Editing a nanobody against a Weeksellaceae DUF3574 protein

A loop tryptophan is the landmark of this site on the target, a DUF3574 domain-containing protein from Weeksellaceae. In the starting design, several nanobody side chains gather around its broad ring. The site also takes in an acid-rich helix and a helix bearing arginine and histidines. All structures and binding outcomes here are a computer model's predictions, not measurements.

Target sequence: MKKLLTLLVLFLGLGMANAQNEKFNTFYIYNFINTSDAKTAVFTPIVTIQVENADNSEVRHEIHNQFTAYLKDYVKKKMGIDGVATFGRGEVWLRSVELDREEELAYTAKYQKDKKILFTGSDFDFKFVNPKK

Starting nanobody: EVQLVESGGGVVQPGGSLRLSCAASGFILSNYRTYWYRQAAGIERELIASISSRGWIYYVDSVKGRFTISRDNSENTMYLQMNSLRAEDTGLYYCAAKIRHGGYSDFYWGQGTLVTVSS

Folding the sequences together gives this model.
Amino acid sequence: MKKLLTLLVLFLGLGMANAQNEKFNTFYIYNFINTSDAKTAVFTPIVTIQVENADNSEVRHEIHNQFTAYLKDYVKKKMGIDGVATFGRGEVWLRSVELDREEELAYTAKYQKDKKILFTGSDFDFKFVNPKK
Amino acid sequence: EVQLVESGGGVVQPGGSLRLSCAASGFILSNYRTYWYRQAAGIERELIASISSRGWIYYVDSVKGRFTISRDNSENTMYLQMNSLRAEDTGLYYCAAKIRHGGYSDFYWGQGTLVTVSS
């Protein structure tokens, strides 16, 4: 009885702790877009998005889709660039997004010396529109 | 199916050492950025170390010089060597992987392994 109850509490505790203790209301995302000739990359800042259930897969998918579309439109209209966006680089852990962006910038600068790095301007103003709960 | 399984946690005295392992299945561990997080009671999970697919390594300042992250690609396993352990290192240690799916990435987590540093 004691060993069975102990095992049951451990399994329930782990499952319930994961579900109850990990609430996310903030999503962090950046991306970059390469020109078709691969000689230029345009990087965004890290954008902070306040949204309920930020770790939900449907919410994440929608944020990534809207962000990528916004970036493609931004660089075309504001910078005259037709480019190929990379996959979205966002998630609920700010430090993970920071490390990813830092590495991509450093890697490009160190190992792709002929590639020009540009940044979106202060008019980069992405707003997430949550389609529904 | 993506799985991450931690092992190697236990009880150790201050100043002691432990080596944690994170065995991965369902993906090639070295193709993605992978992480060690820890969580003390009542505190949010804290990123403590990571290694990118390119081999770039990060440590949080509180563990720098004491902890070493590494990979063994032939075993599809990541390690955290923890030396000079302190009471504040007590917590549940998770490994995680950031895995790409089309146009986005998701985090996958292990179940955690408990590290207790006490006299």
């Amino acid at each position: 009885m004691k060993k069975l109850l102990t095992l049951l509490v451990l399994f329930l505790g782990l499952g319930m702790a994961n579900a109850q203790n990990e609430k996310f209301n903030t999503f962090y995302i950046y991306n970059f877009i390469n020109t078709s000739d691969a000689k230029t990359a345009v990087f965004t800042p890290i954008v902070t998005i306040q949204v309920e259930n930020a770790d939900n897969s449907e919410v994440r998918h929608e944020i990534h889709n809207q962000f990528t579309a916004y970036l493609k439109d931004y660089v075309k209209k504001k910078m005259g660039i037709d480019g190929v966006a990379t996959f979205g680089r966002g998630e609920v852990w700010l430090r993970s997004v920071e490390l990813d962006r830092e590495e991509e910038l450093a890697y490009t600068a160190k190992y792709q010396k002929d590639k020009k790095i540009l940044f979106t301007g202060s008019d980069f103003d992405f707003k997430f529109v949550n389609p529904k709960k | 199916e993506v799985q991450l399984v931690e092992s190697g946690g236990g009880v150790v005295q201050p100043g002691g050492s432990l080596r944690l392992s994170c065995a991965a299945s369902g993906f090639i561990l070295s193709n993605y950025r992978t992480y060690w997080y820890r969580q003390a009671a009542g505190i949010e999970r804290e990123l403590i170390a990571s290694i990118s697919s390119r081999g770039w390594i990060y440590y949080v300042d509180s563990v720098k010089g004491r902890f070493t992250i590494s990979r063994d690609n032939s075993e599809n396993t990541m390690y955290l060597q923890m030396n000079s352990l302190r009471a504040e290192d007590t917590g549940l240690y998770y490994c995680a992987a950031k895995i790409r799916h089309g146009g986005y990435s998701d985090f996958y987590w292990g179940q955690g392994t408990l590290v207790t540093v006490s006299s």

That tryptophan is target Trp93, met by binder Tyr37, Arg45, Phe107 and Trp109. The binder's first two variable loops, CDR1 and CDR2, face the acidic helix, while CDR3 reaches across the target loop to the histidines. Numbering is sequential along each chain. Each round edits the current lead, the best design so far.

Round 1 makes the edit Y58D in CDR2, where binder Tyr58 rests against target Leu99. Computed binding goes down, and the starting design stays. The variant cannot be placed reliably on the target, but a short, charged aspartate is probably a poor partner for a greasy leucine.

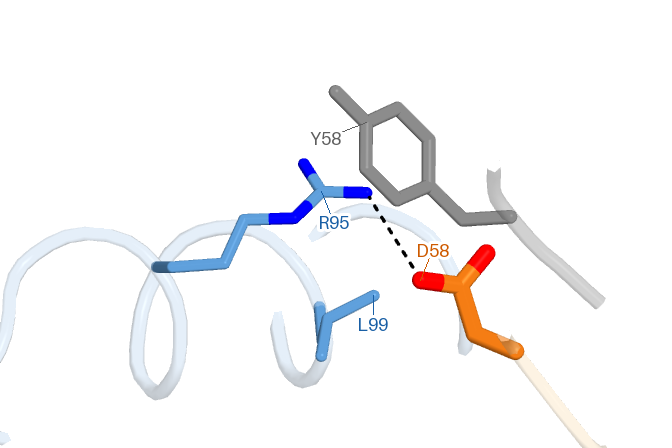
Y58D beside target Arg95 and Leu99, with the old side chain in gray, the new one in orange and target residues in blue. In every panel, a dashed line is a polar contact in that particular model; only those that persist from model to model count as bonds in the text.

Round 2 tries Y58W on the same tyrosine over target Leu99. Predicted binding is improved, and this becomes the current lead. Binder Trp58 lies against both Leu99 and Arg95 of the target, and its larger ring likely covers this patch more fully.

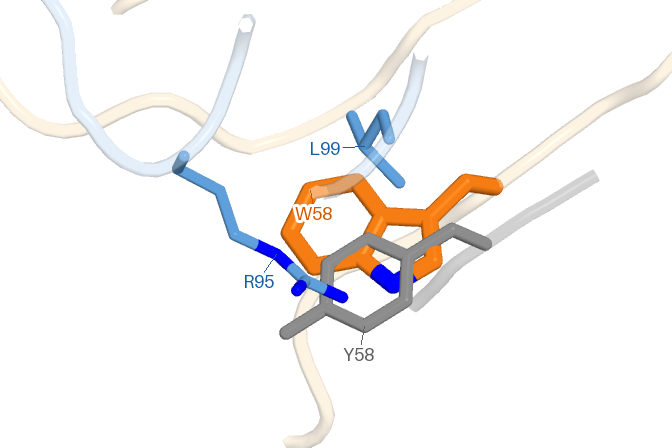
Y58W with target Arg95 and Leu99.

Round 3 brings Y35N to CDR1, where binder Tyr35 leans on target Ser96 and hydrogen bonds to it. Predicted binding is essentially unchanged, so the tyrosine stays. Asparagine keeps the hydrogen bond without the packing, which suggests that the ring adds little here.

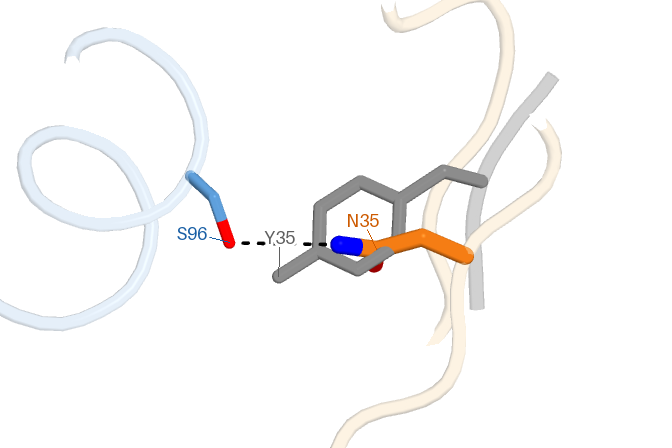
Y35N with target Ser96.

Round 4 combines R54Y, Y104A and F107W. Binder Arg54 forms salt bridges with target Glu103 and Glu104 and touches target Tyr107. Binder Tyr104 meets target Arg60 and His61, and binder Phe107 sits against target Glu91, Trp93 and Ser96. The variant scores far below the current lead and is dropped. No dependable bound structure emerges. Lost charge pairing, a lost ring and crowding by tryptophan are all possible causes.

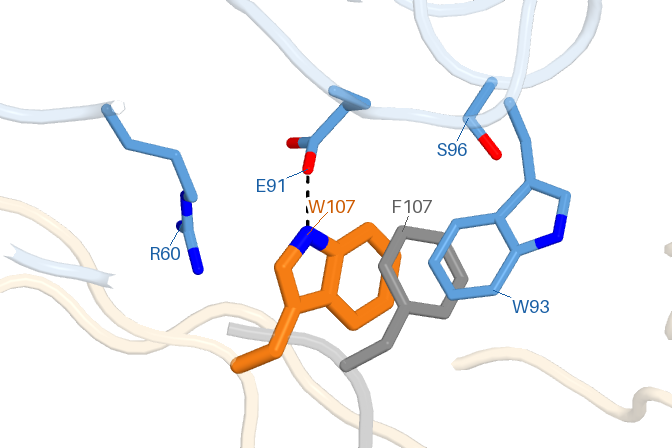
F107W among target Arg60, Glu91, Trp93 and Ser96.

In round 5, W56F changes a CDR2 tryptophan that covers target Glu103 and Ala106. The calculation disfavors it, and the tryptophan stays. Phenylalanine reaches only Glu103, and binder Arg54 loses its salt bridge to that same glutamate. The smaller ring probably spans too little of the helix.

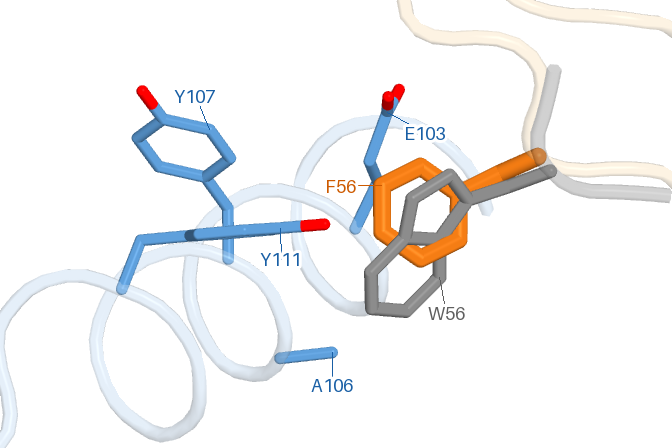
W56F with target Glu103, Ala106, Tyr107 and Tyr111.

Round 6 joins W58Y, R100W and F107M. Binder Trp58 covers target Arg95 and Leu99, binder Arg100 touches target Phe87, and binder Phe107 contacts target Glu91, Trp93 and Ser96. The variant scores about level with the current lead and is not adopted. The new tyrosine and tryptophan keep their predecessors' partners, so reaching target Arg95 does not require tryptophan, while methionine retains only target Glu91. The edits may each be neutral, or their effects may cancel.

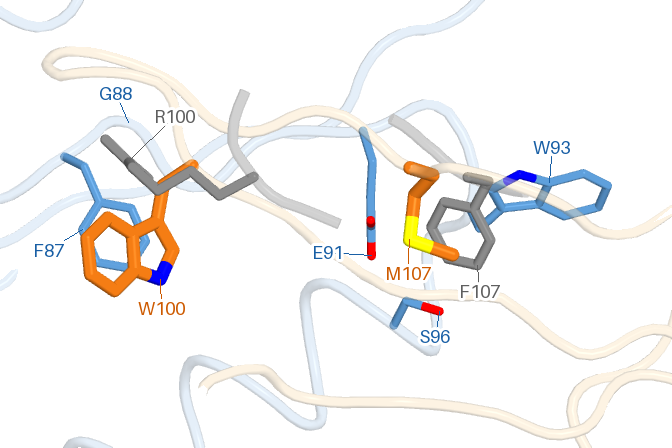
F107M and R100W with target Phe87, Glu91, Trp93 and Ser96.

Round 7 applies S52K, Y104Q and F107T. Binder Ser52 hydrogen bonds to target Glu103, binder Tyr104 does so to target His61, and binder Phe107 adjoins target Trp93. Computed binding goes down sharply, and the set is discarded. Its placement is too uncertain to read contacts from. Lysine may be too long for the serine's space despite its suitable charge, or removing both rings may cost too much.

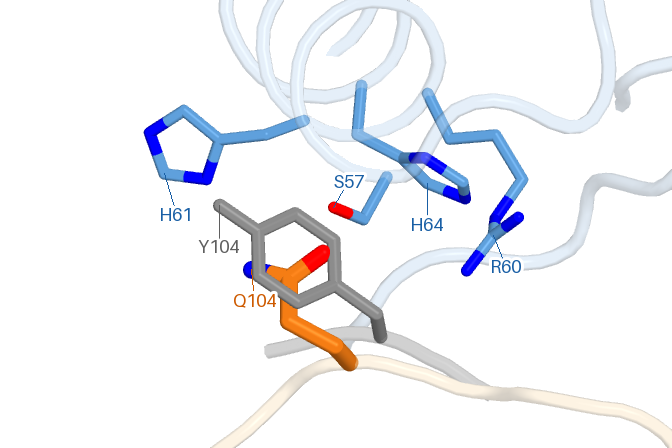
Y104Q laid onto the earlier design's pose, near target Ser57, Arg60, His61 and His64.

Round 8 edits the same residues, with the same partners, as S52N, Y104S and F107M. This variant scores above the current lead, and all three edits carry forward. Binder Asn52 keeps the hydrogen bond to target Glu103. Binder Ser104 fits against target His61 and His64, hydrogen bonding to the latter, and binder Met107 touches target Glu91. A small hydroxyl group may suit the histidines, though no edit can be credited alone.

Contacts also change elsewhere. Binder Arg33 gains a salt bridge to target Asp100, binder Gln39 bonds to target Asn18, and binder Trp56 reaches target Tyr111. Meanwhile Arg33 leaves target Leu99, binder Tyr35 stops leaning on target Ser96, and binder Arg54 gives up its bridge to target Glu103.

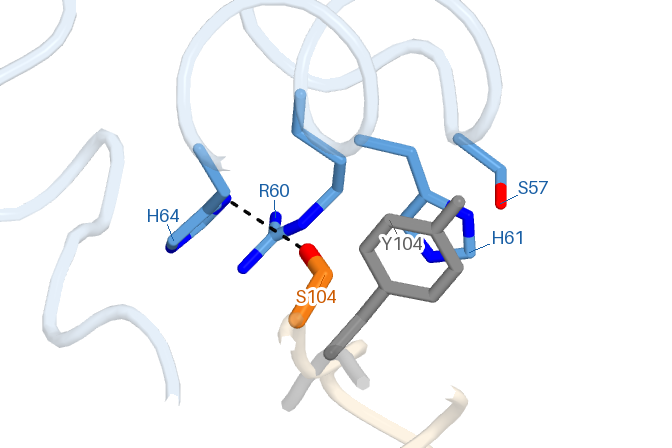
Y104S with target Ser57, Arg60, His61 and His64.

Round 9 tests G103H in CDR3, where binder Gly103 hydrogen bonds to target Gly88, backbone to backbone. Computed binding holds about steady, and glycine is retained. Histidine makes the same bond, which needs no particular side chain and may explain the tolerance. Binder Gln39 parts from target Asn18 at no evident cost.

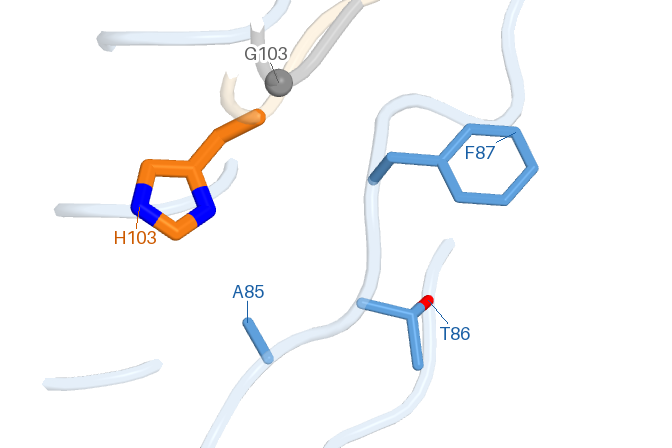
G103H near target Ala85, Thr86 and Phe87.

Round 10 introduces W58D, replacing the ring over target Arg95 and Leu99. Predicted binding is greatly reduced, so tryptophan remains. The model finds no convincing arrangement for the complex. Aspartate could in principle pair with the arginine, but together with round 1, this suggests that the patch prefers a broad aromatic surface.

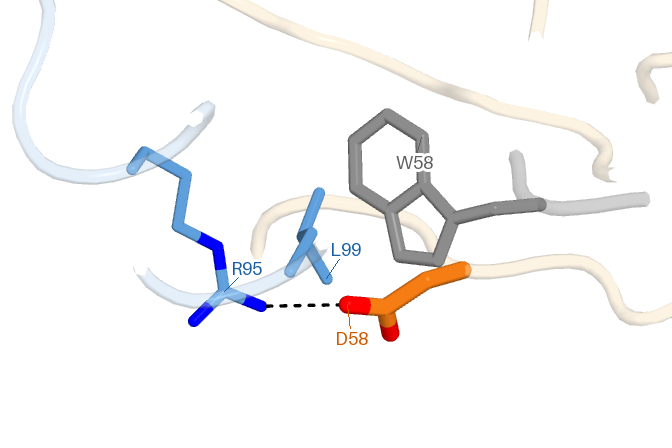
W58D with target Arg95 and Leu99.

Round 11 reverses a charge with K98E. Binder Lys98 hydrogen bonds to the backbone of target Gly90 and lies near the similarly charged target Arg60. Computed binding goes down, and lysine stays. The glutamate sits close to target Glu91 and Asp100, which probably repel it. Binder Ser104 also loses its bond to target His64, and binder Arg100 comes near the positive target Arg89.

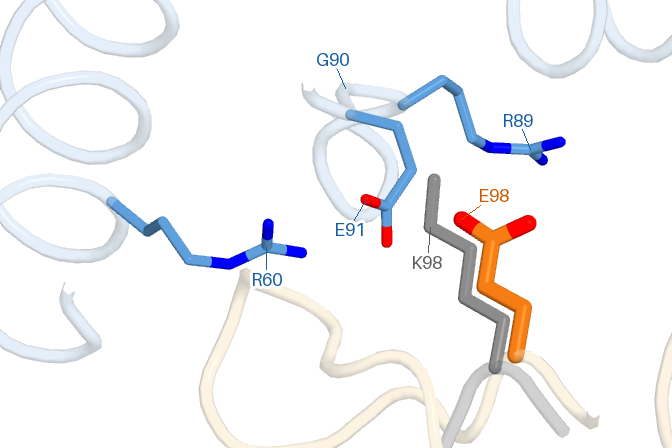
K98E among target Arg60, Arg89, Gly90 and Glu91.

In round 12, S105K alters a serine whose backbone hydrogen bonds to target Arg60. The variant scores below the current lead and is set aside. Lysine keeps that bond and adds contact with target Phe87, but the backbone link from binder Gly103 to target Gly88 disappears, as does the contact with target Asn18. Accommodating the long side chain may pull CDR3 out of register.

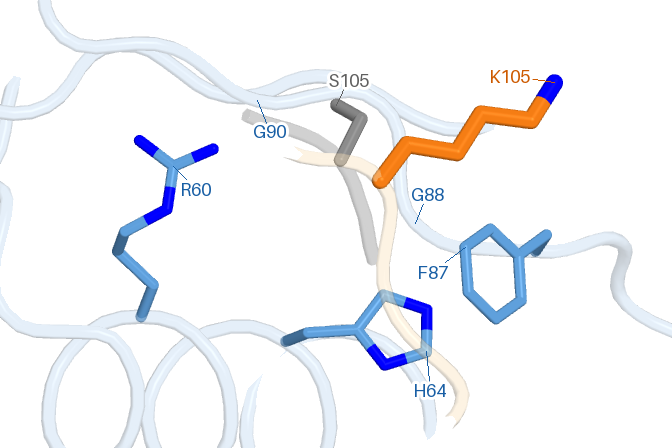
S105K with target Arg60, His64, Phe87, Gly88 and Gly90.

Round 13 groups R33Y, S105P and D106N. Binder Arg33 pairs with target Asp100 and Glu103, and the backbone of binder Ser105 bonds to target Arg60. Binder Asp106 forms a salt bridge with that arginine and hydrogen bonds to target Ser57 and His61. The set is strongly disfavored by the calculation and is dropped. Without a trustworthy structure the cause is open, but the edits remove complementary charges at both helices, and proline restricts the backbone.

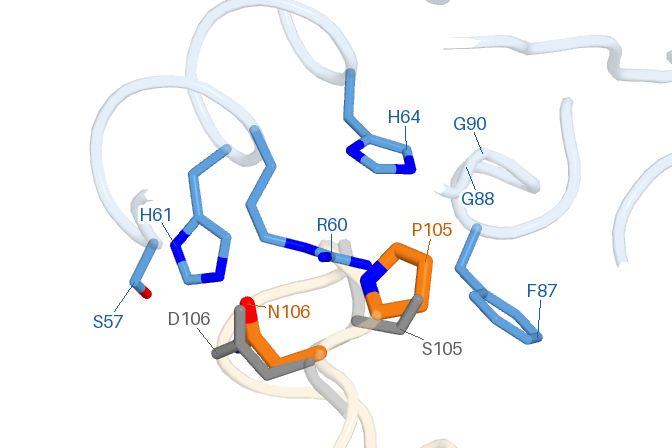
S105P and D106N laid onto the earlier design's pose, with target residues including Ser57, Arg60, His61 and Gly88.

Round 14 makes G102L at a binder glycine that only grazes target Asn65. Predicted binding is reduced, and glycine stays. Leucine finds no lasting partner. Although the backbone of binder Gly103 gains a bond to target His61, binder Arg100 leaves target Phe87 and approaches target Arg89. The cost may come from this rearrangement of the loop.

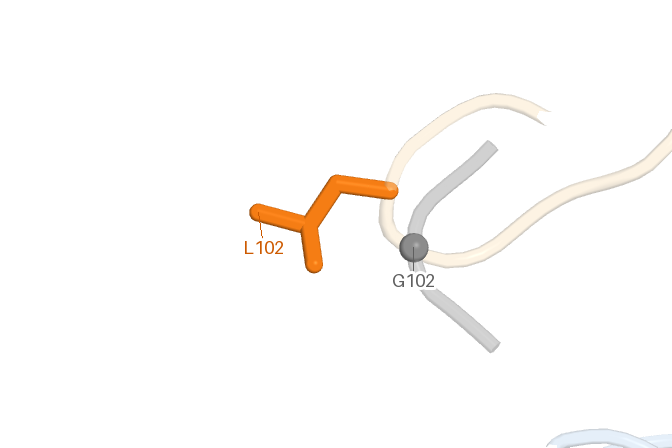
G102L, with no target residue near enough to draw.

Round 15 tries R100V, where binder Arg100 rests on target Phe87. Computed binding goes up, and the variant becomes the current lead. Valine keeps the Phe87 contact as the binder shifts on the target. Binder Lys98 and Ser105 gain hydrogen bonds to the backbone of target Gly88, Ser105 gains another to target Arg60, and the contact with target Asn18 is lost. A compact, nonpolar side chain plausibly lets CDR3 settle better, while removing a positive charge from the vicinity of target Arg89.

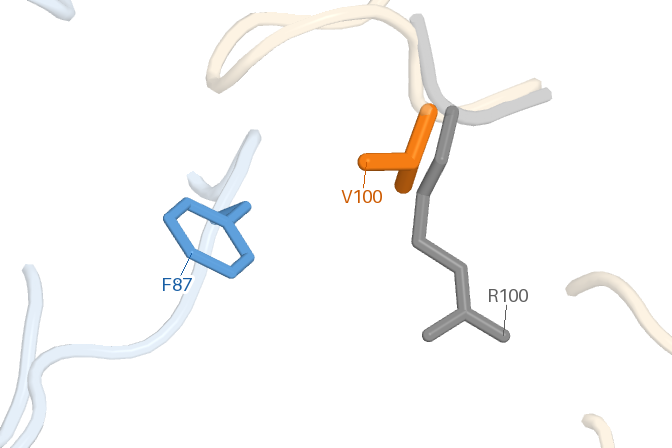
R100V with target Phe87.

Round 16 combines S50P, S104E and S105V. Binder Ser50 just brushes target Leu99, binder Ser104 lies against target His61 and His64, and binder Ser105 bonds to target Arg60 and Gly88. The variant scores far below the current lead and is discarded. Its binding geometry is unresolved. Proline may distort the strand, glutamate may fit poorly by the histidines, and valine lacks serine's hydroxyl, but these effects cannot be separated.

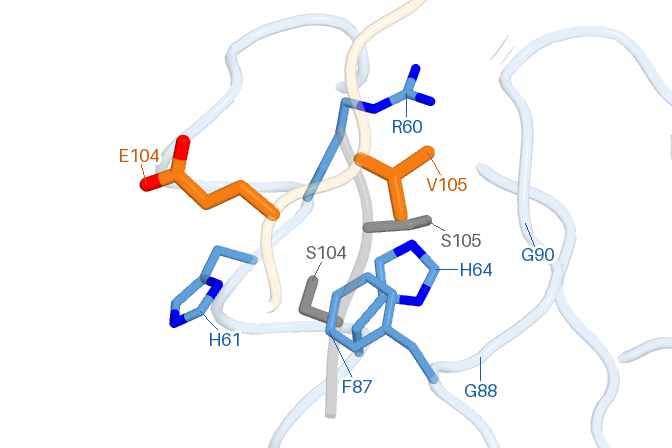
S105V and S104E with target residues including Arg60, His61, His64 and Gly88.

Round 17 repeats G102L with binder Val100 now in place and the glycine skimming target His61 and Asn65. Predicted binding is about unchanged, and the edit is not kept. Leucine makes only glancing contact with His61, while binder Leu47 comes against target Arg95. The contrast with round 14 suggests that an edit's cost depends on its neighbors, since the arginine displaced then is now gone.

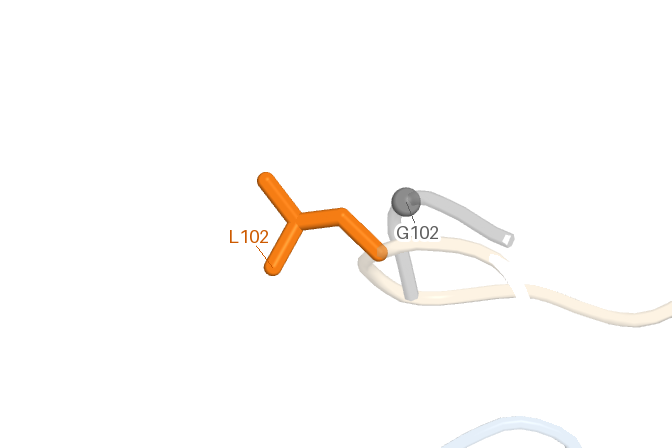
G102L, with no target residue within drawing range.

The best design overall comes from round 15. It carries S52N, Y58W, R100V, Y104S and F107M, its predicted binding is far better than that of the start, and its interface is modelled with confidence.

Final nanobody: EVQLVESGGGVVQPGGSLRLSCAASGFILSNYRTYWYRQAAGIERELIASINSRGWIWYVDSVKGRFTISRDNSENTMYLQMNSLRAEDTGLYYCAAKIVHGGSSDMYWGQGTLVTVSS

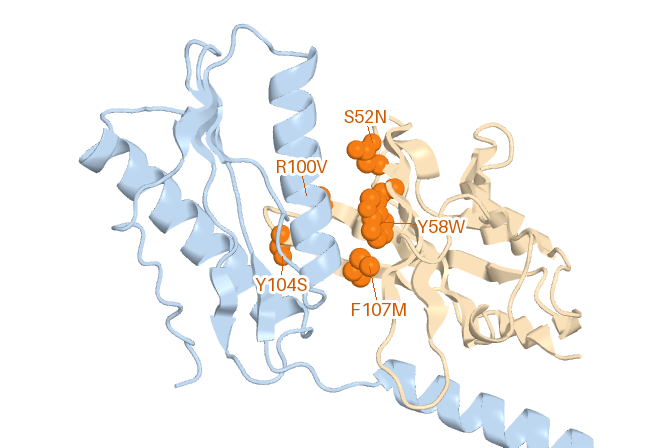
The final complex, with the target in pale blue, the binder in pale orange and side chains that differ from the start as orange spheres.

Along the target's acidic helix, the predictions favor positive charges beside broad rings. Binder Arg33 pairs with target Asp100 and Glu103, and binder Arg54 with target Glu104, though neither arginine is edited alone. Tryptophan is the preferred side chain of those tried at binder position 56, over target Ala106 and its neighbors, and at 58, over target Arg95 and Leu99. Hydrogen-bonding side chains suit binder positions 35 and 52. Target Trp93 remains covered by binder Tyr37 and Trp109, both untested, while methionine can serve at binder position 107.

In CDR3, the predictions favor compact residues and a network of hydrogen bonds: valine at 100 against target Phe87, serine at 104 by the target histidines, and serine at 105 by target Arg60 and Gly88. Binder Lys98 and the backbone at binder position 103 hold the target loop, and binder Asp106 pairs with target Arg60. On the binder, the calculation argues against aspartate at 58, a smaller ring at 56, glutamate at 98 and lysine at 105, and finds no benefit in leucine at 102. It also disfavors combinations that introduce proline while stripping away salt bridges or hydrogen-bonding serines.